Point mutations in a helical minibinder against a SARP family transcriptional regulator

The target was a SARP family transcriptional regulator from Nocardia terpenica, possibly a single domain of it.

Target sequence: MLAILALESGRVVSYEELTAELWPEGRPADPRNALQANATRIRRLLSAPDMLRAARSGYQLSVAPECVDANRFLALSTSASALVGADPARAVRSLEQALQLWRGDALMGTQDSARCSYEAAYLEEHRLNAWYALECARLALGHDRLAIAELRRLVQAYPNQERLIELCMLALYRMGRQAEALTLYHRSRRELAREMGVEPSPTLERMYTGILAHDPPRPEFDCVFQ

Starting binder sequence: GSEEGLEEIDKAADAFEDVAEKLEREFEEEEGSSTEFAYRLSADLIEFDKLFDEAEEADDEDDLRDIAKRVQDAIEEFKEFYEEFKRRR

Folding the sequences together gives this model.
Amino acid sequence: MLAILALESGRVVSYEELTAELWPEGRPADPRNALQANATRIRRLLSAPDMLRAARSGYQLSVAPECVDANRFLALSTSASALVGADPARAVRSLEQALQLWRGDALMGTQDSARCSYEAAYLEEHRLNAWYALECARLALGHDRLAIAELRRLVQAYPNQERLIELCMLALYRMGRQAEALTLYHRSRRELAREMGVEPSPTLERMYTGILAHDPPRPEFDCVFQ
Amino acid sequence: GSEEGLEEIDKAADAFEDVAEKLEREFEEEEGSSTEFAYRLSADLIEFDKLFDEAEEADDEDDLRDIAKRVQDAIEEFKEFYEEFKRRR
């Protein structure tokens, strides 16, 4: 019952729908009473029992706004990332909207919510994916200067994210800033060795050698078209 | 210790990188980049990586000081290269 209501957060789930989901083979003699008993048990588990309200047609669970924003962020970022190749301008607008749901290092309140079903690491991984997709879309639009400014900030904050380093190097190269691309690679190599005990991946090495040969590879997203 | 020696080498490499980036921006309006400048920069950066790797495996502070001196000398040689390169324009 709790899982069904959490997936439908903010929407009334009917008695009929709840009964069908909870007892697919054998309906209780009094489904309304069985649902009420379940609702009582759920309220004991909630930090605020009024989060679960009985409506005329069913029950409604109102989770903290941070869980609503997490679902919205995941939906927007996933759909926008799929548009980077086909409609980069729309991808930029949607990814910016998705990322604006974050306040610093936290998607609004998810760090404190016991009712949010998402792990913080899962949301952070999607945040990194969204940032990467946003900058790919900006490069596809020729917005290289803006992309470089954001990518430098991201590489400083996430020095082990090689795909961000690769994309920043490509953007710098496209702007005729080869020295900055070369120095970024070597600085990142030293940081990876010091902090992680690893060498750059073959993909990152290919970007470096490609820039020297004036034929850099394209990123894994098909976002870089001219 | 070796941690302090590695920090000095890293700071010297960062200073060199900042100089190289500044000098490239001074050239950007004519050709965007120079093949000679890019190859010299790449060669020096590769050498700095080798010196960094040597410093990580170094056993004593005298070796680390020798490596740090080699980095400082490379920075001065790059600055001399740049002044000569700029004068030939």

The structures and the binding outcomes in these notes were all computed, none was measured, and an experiment could disagree with them.

The first mutant carried Glu17→Val, in the binder's first helix. Predicted binding was weaker than that of the starting design, which therefore remained the baseline. In the baseline, the binder's Glu17 formed salt bridges with the target's Arg187 and Arg190 and lay against Thr183 and Arg187. For the mutant, the model gave no binding arrangement that could be trusted, so its new contacts are unknown. A likely reason for the loss is charge: valine is neutral and cannot pair with the two arginines.

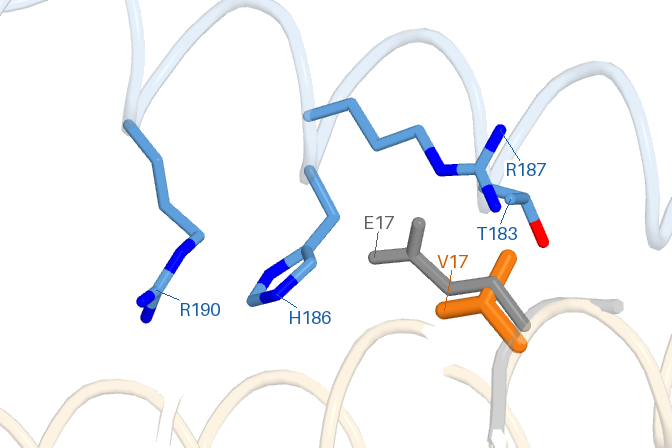
Close-up of Glu17→Val with the target's Thr183, His186, Arg187 and Arg190; the old side chain is gray, the new one orange and the target's residues blue. Each close-up shows one of several predicted models, with close polar atoms joined by dashes; some don't hold up in repeat predictions, and the text doesn't count them.

The next mutant tested Ser42→Ala, in the binder's second helix. It came out far behind in the prediction, and the baseline was kept. Ser42 had hydrogen-bonded to the target's Tyr208 and rested against Leu212. Alanine is nearly the same size but has no hydroxyl group, so it could not have kept that hydrogen bond, which probably contributed to the drop. The model did not settle on a reliable placement for this mutant, so nothing can be said about what Ala42 touched.

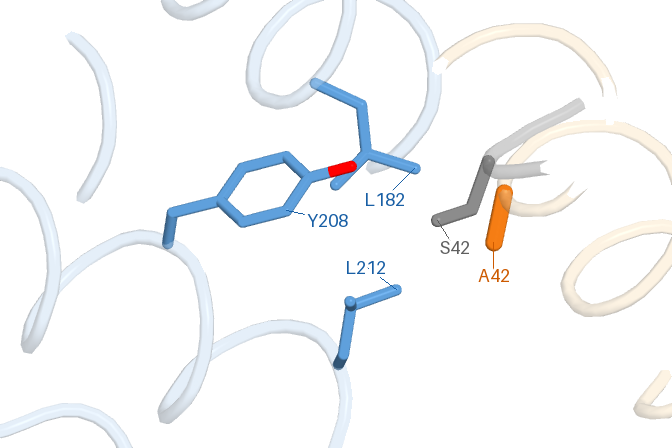
Close-up of Ser42→Ala, the mutant laid onto the earlier design's pose, with the target's Leu182, Tyr208 and Leu212.

Asp53→Gln came next, further along the second helix. By the score this mutant was greatly inferior, and the baseline did not change. The binder's Asp53 had a single listed role, a salt bridge with the target's Arg189. Glutamine is polar but uncharged, so the salt bridge could not survive the mutation; that loss is the simplest explanation. The mutant's own pose was too uncertain to show whether Gln53 found another partner.

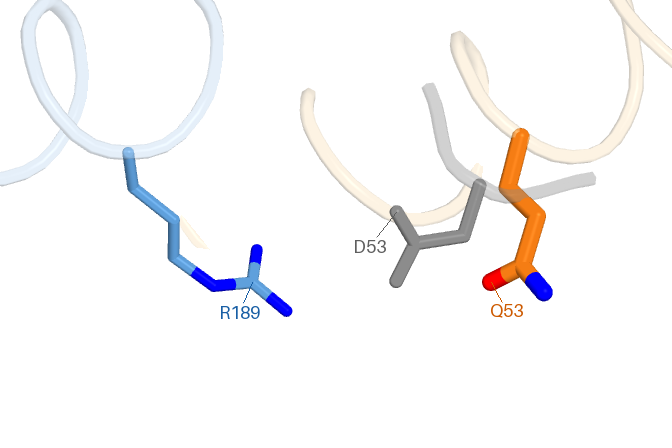
Close-up of Asp53→Gln with the target's Arg189.

Another mutant replaced an acid in the same helix: Asp49→Trp. The mutation was predicted to impair binding severely, and it was not carried forward. Asp49 had been a busy residue, with salt bridges to the target's Arg189 and Arg190, a hydrogen bond to His186, and packing against His186 and Arg189. Tryptophan is bulky and neutral, so it gave up the charge and also needed much more room. Either change could have hurt, and with no dependable pose the two cannot be separated.

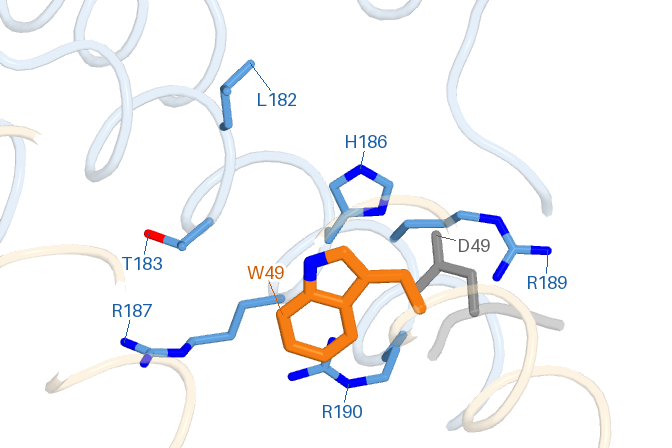
Close-up of Asp49→Trp, the mutant laid onto the earlier design's pose, with the target's Leu182, Thr183, His186, Arg187, Arg189 and Arg190.

Leu41→Phe exchanged one hydrophobic side chain for another in the second helix. Predicted binding was much weaker, leaving the baseline in place. The binder's Leu41 had packed against the target's Ala179, a small residue. Both side chains are greasy, so polarity does not account for the result; the larger, rigid aromatic ring may simply not have fitted where leucine had. The model was unsure how this mutant would dock, so that remains a suggestion.

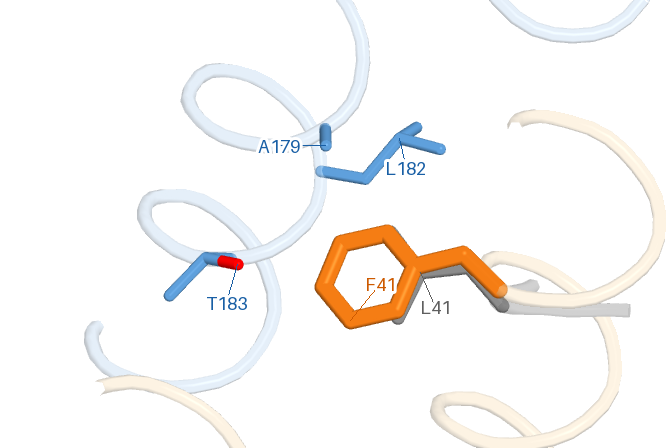
Close-up of Leu41→Phe with the target's Ala179, Leu182 and Thr183.

The next mutant returned to position 17 with Glu17→Leu. It fell far behind the baseline in the prediction and was set aside. The contacts at stake were those already described: salt bridges from the binder's Glu17 to the target's Arg187 and Arg190, and packing on Thr183 and Arg187. Leucine is larger than valine, yet it fared no better. What the two replacements share is the missing negative charge, which fits the idea that this position needs an acid. Again, no believable pose emerged to show what Leu17 did instead.

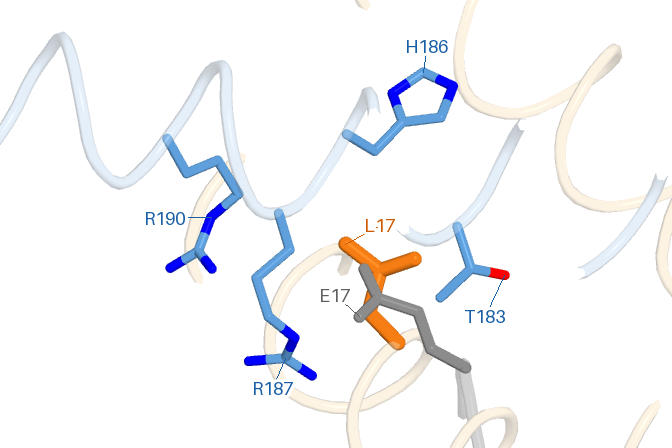
Close-up of Glu17→Leu with the target's Thr183, His186, Arg187 and Arg190.

Leu45→Ile was a subtle mutation in the middle of the second helix. Even so, the modelled interface deteriorated badly, and the baseline stood. The binder's Leu45 had packed against three target residues: Leu182, Thr183 and His186. Isoleucine has the same number of atoms and is just as hydrophobic, but it branches closer to the backbone. The result hints that side-chain shape matters here, although the lack of a trustworthy pose means the contacts do not prove it.

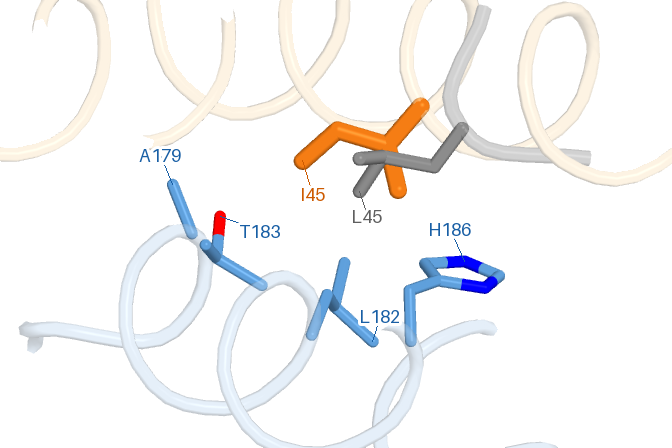
Close-up of Leu45→Ile with the target's Ala179, Leu182, Thr183 and His186.

At the same position, Leu45→Gln brought in a polar side chain. This mutant was far inferior by the score, and the baseline was retained. Leu45's packing on the target's Leu182, Thr183 and His186 was again what stood to be lost. Glutamine is similar in length to leucine but carries an amide, which is costly to bury against a hydrophobic neighbor such as Leu182. That is a plausible reason for the decline, but the model offered no firm view of the mutant's contacts.

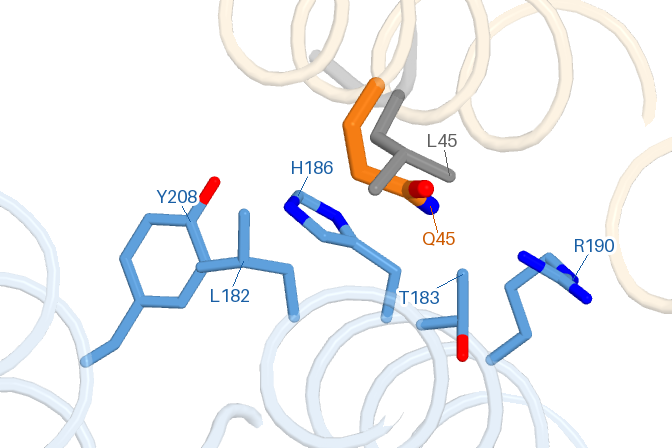
Close-up of Leu45→Gln, the mutant laid onto the earlier design's pose, with the target's Leu182, Thr183, His186, Arg190 and Tyr208.

Ala20→Glu moved attention back to the first helix. Binding was predicted to be much weaker, and the baseline again went unchanged. The binder's Ala20 had made only marginal contact with the target's Ala179, so there was little to lose by removing it. The trouble more likely came from what was added: glutamate is far larger than alanine, and it is charged. With the mutant's pose unresolved, its actual surroundings are unknown.

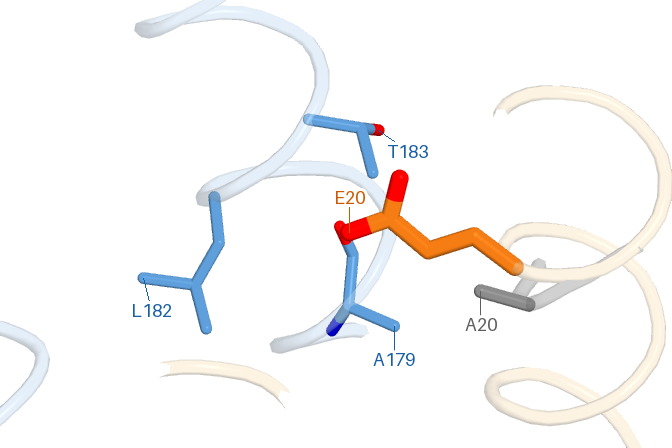
Close-up of Ala20→Glu, the mutant laid onto the earlier design's pose, with the target's Ala179, Leu182 and Thr183.

Ala55→Ser was a small mutation toward the later part of the second helix. This mutant came out ahead in the prediction and became the new baseline. The contacts do not explain why. Neither the binder's Ala55 nor Ser55 had a lasting contact with the target, and no change was listed elsewhere in the interface. Serine adds one hydroxyl group to alanine, but whatever it did for the model, it did not do it by touching the target directly.

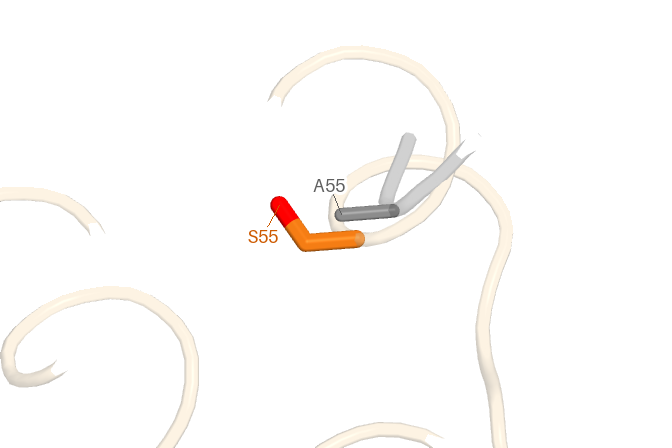
Close-up of Ala55→Ser; no target residue is close enough to be drawn.

Built on the Ser55 baseline, the next mutant carried Glu21→Ile in the first helix. It scored about level with the baseline, and the mutation was not kept. The binder's Glu21 had mixed surroundings: a hydrogen bond to the target's Thr183 and a salt bridge with Arg187, but also an unfavorable closeness to Glu180, which has the same charge. Ile21 kept only packing against Glu180. One reading is that losing the good polar contacts was offset by relieving the repulsion between the two acids.

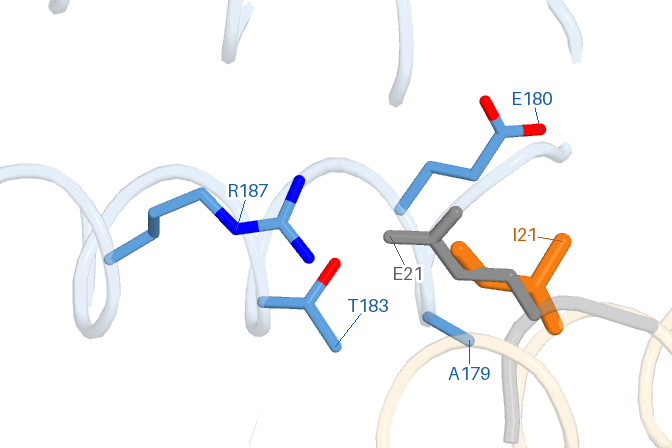
Close-up of Glu21→Ile with the target's Ala179, Glu180, Thr183 and Arg187.

Ala13→Met enlarged a small residue near the start of the first helix. Predicted binding was far stronger, and this mutant, with Met13 added to Ser55, became the baseline. The binder's Ala13 had only grazed the target's Arg190, whereas Met13 packed against it. Methionine's longer side chain probably reached the nonpolar part of the arginine. The gain came despite losses nearby: Glu17 no longer packed on Arg187, and the binder's Asp18 lost its salt bridge with that same arginine.

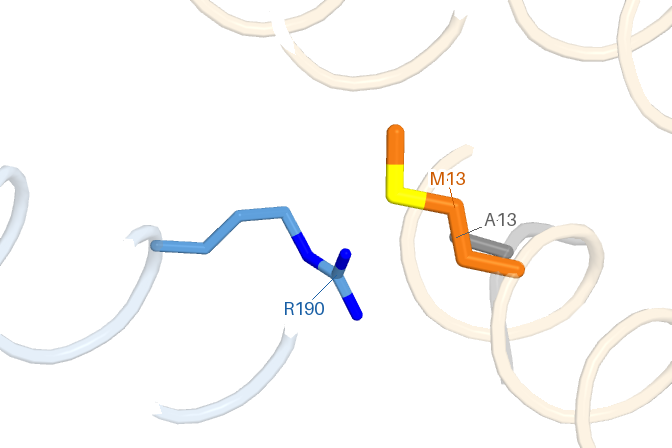
Close-up of Ala13→Met with the target's Arg190.

Ala38→Val, near the start of the second helix, was tested on that design. The modelled interface improved, and Val38 joined Met13 and Ser55 in the baseline. The binder's Ala38 had packed on the target's Gln178; Val38 held that contact and added Leu182. A slightly larger hydrophobic side chain meeting a leucine is a reasonable source of the gain. The neighboring Tyr39 of the binder also picked up a hydrogen bond to the backbone of the target's Leu212, so the benefit may not have come from Val38 alone.

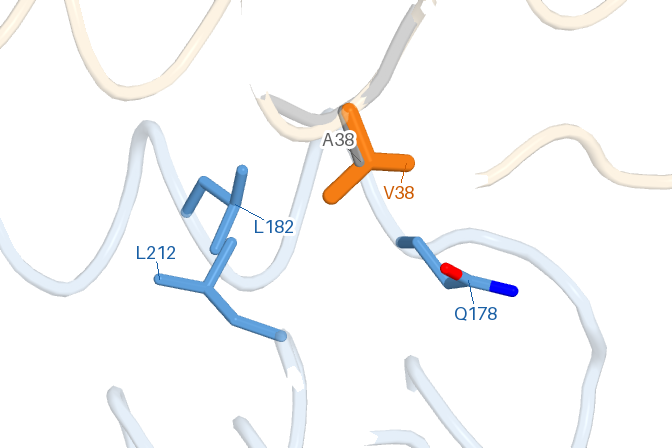
Close-up of Ala38→Val with the target's Gln178, Leu182 and Leu212.

Leu45→Asn revisited the center of the second helix. The mutant was predicted to bind much more weakly, and the baseline held. In the improved design, the binder's Leu45 still packed on the target's Leu182, Thr183 and His186. Asparagine is both shorter and polar, so it was poorly suited to replace that hydrophobic contact. As with isoleucine and glutamine here, the model could not place the mutant with confidence.

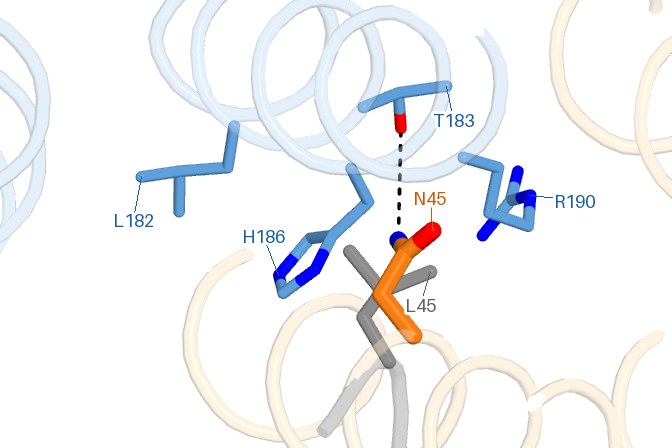
Close-up of Leu45→Asn with the target's Leu182, Thr183, His186 and Arg190.

Ala20→Phe tried a large aromatic residue at position 20. It trailed the baseline by a wide margin in the prediction and was dropped. Phe20 had no stable contact with the target, and the surrounding helix met the target differently. The binder's Glu17 lost its packing on Thr183, and Glu21 no longer sat against Glu180, while Glu24 now packed on Glu180 and Glu28 came near that like-charged residue. Phenylalanine's bulk probably disturbed the fit, as glutamate's may have done at this position.

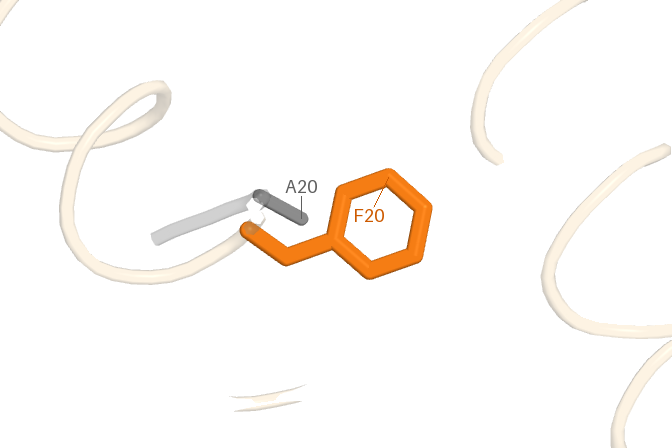
Close-up of Ala20→Phe, the old binder laid onto the new pose; no target residue is close enough to be drawn.

Tyr39→Val altered the residue beside Val38. Its score was practically the same as the baseline's, so the mutation was not adopted. The binder's Tyr39 had packed on the target's Leu212 and hydrogen-bonded to its backbone; Val39 had no steady contact with the target. Losing both contacts at almost no predicted cost suggests that they contributed little. It also makes it less likely that Tyr39's new hydrogen bond was the main source of the gain seen with Val38.

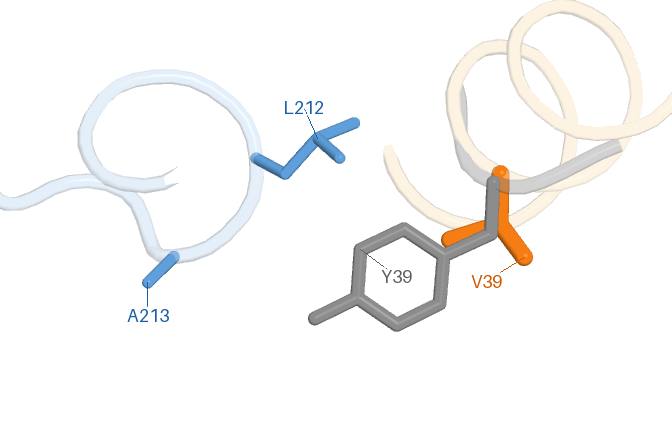
Close-up of Tyr39→Val with the target's Leu212 and Ala213.

The overall best design therefore combined Ala13→Met, Ala38→Val and Ala55→Ser, and its predicted binding was far stronger than that of the starting design.

Final binder sequence: GSEEGLEEIDKAMDAFEDVAEKLEREFEEEEGSSTEFVYRLSADLIEFDKLFDESEEADDEDDLRDIAKRVQDAIEEFKEFYEEFKRRR

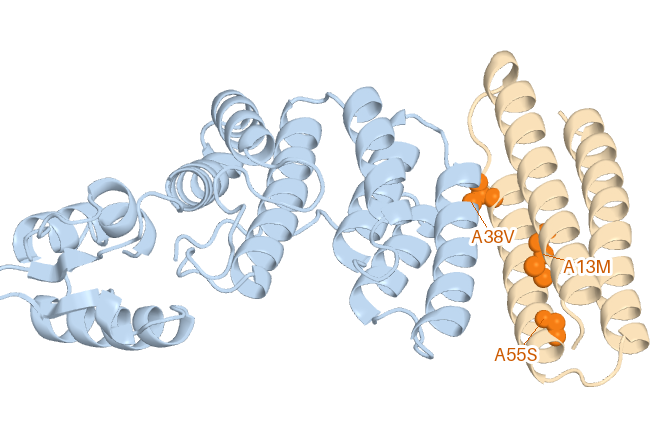
The whole final complex, with the target pale blue, the binder pale orange, and the side chains that differ from the start as orange spheres.

Taken together, the predictions favor a binder that answers this target's arginine-rich helix with acids. Glu17 faced Arg187 and Arg190, Asp49 faced Arg190 and His186, and Asp53 faced Arg189; every neutral replacement tried at these positions was predicted to weaken binding. Between the acids, the predictions favor hydrophobic side chains of the right size. Leu45 packed on Leu182, Thr183 and His186, and isoleucine, glutamine and asparagine all failed there, so both greasiness and shape seem to matter. Leu41 is best left as leucine rather than enlarged to phenylalanine. Ser42 should keep its hydroxyl near Tyr208.

Added size helped in two places, with methionine at 13 against Arg190 and valine at 38 against Gln178 and Leu182. It did not help at position 20, where alanine was preferred to both glutamate and phenylalanine. Positions 21 and 39 tolerated the hydrophobic replacements tried, so they look less decisive. Serine at 55 was favored for reasons the contacts do not reveal. The main things to avoid are neutralizing the acids that face the arginines, putting polar groups at position 45, and adding bulk where the helices already sit close to the target.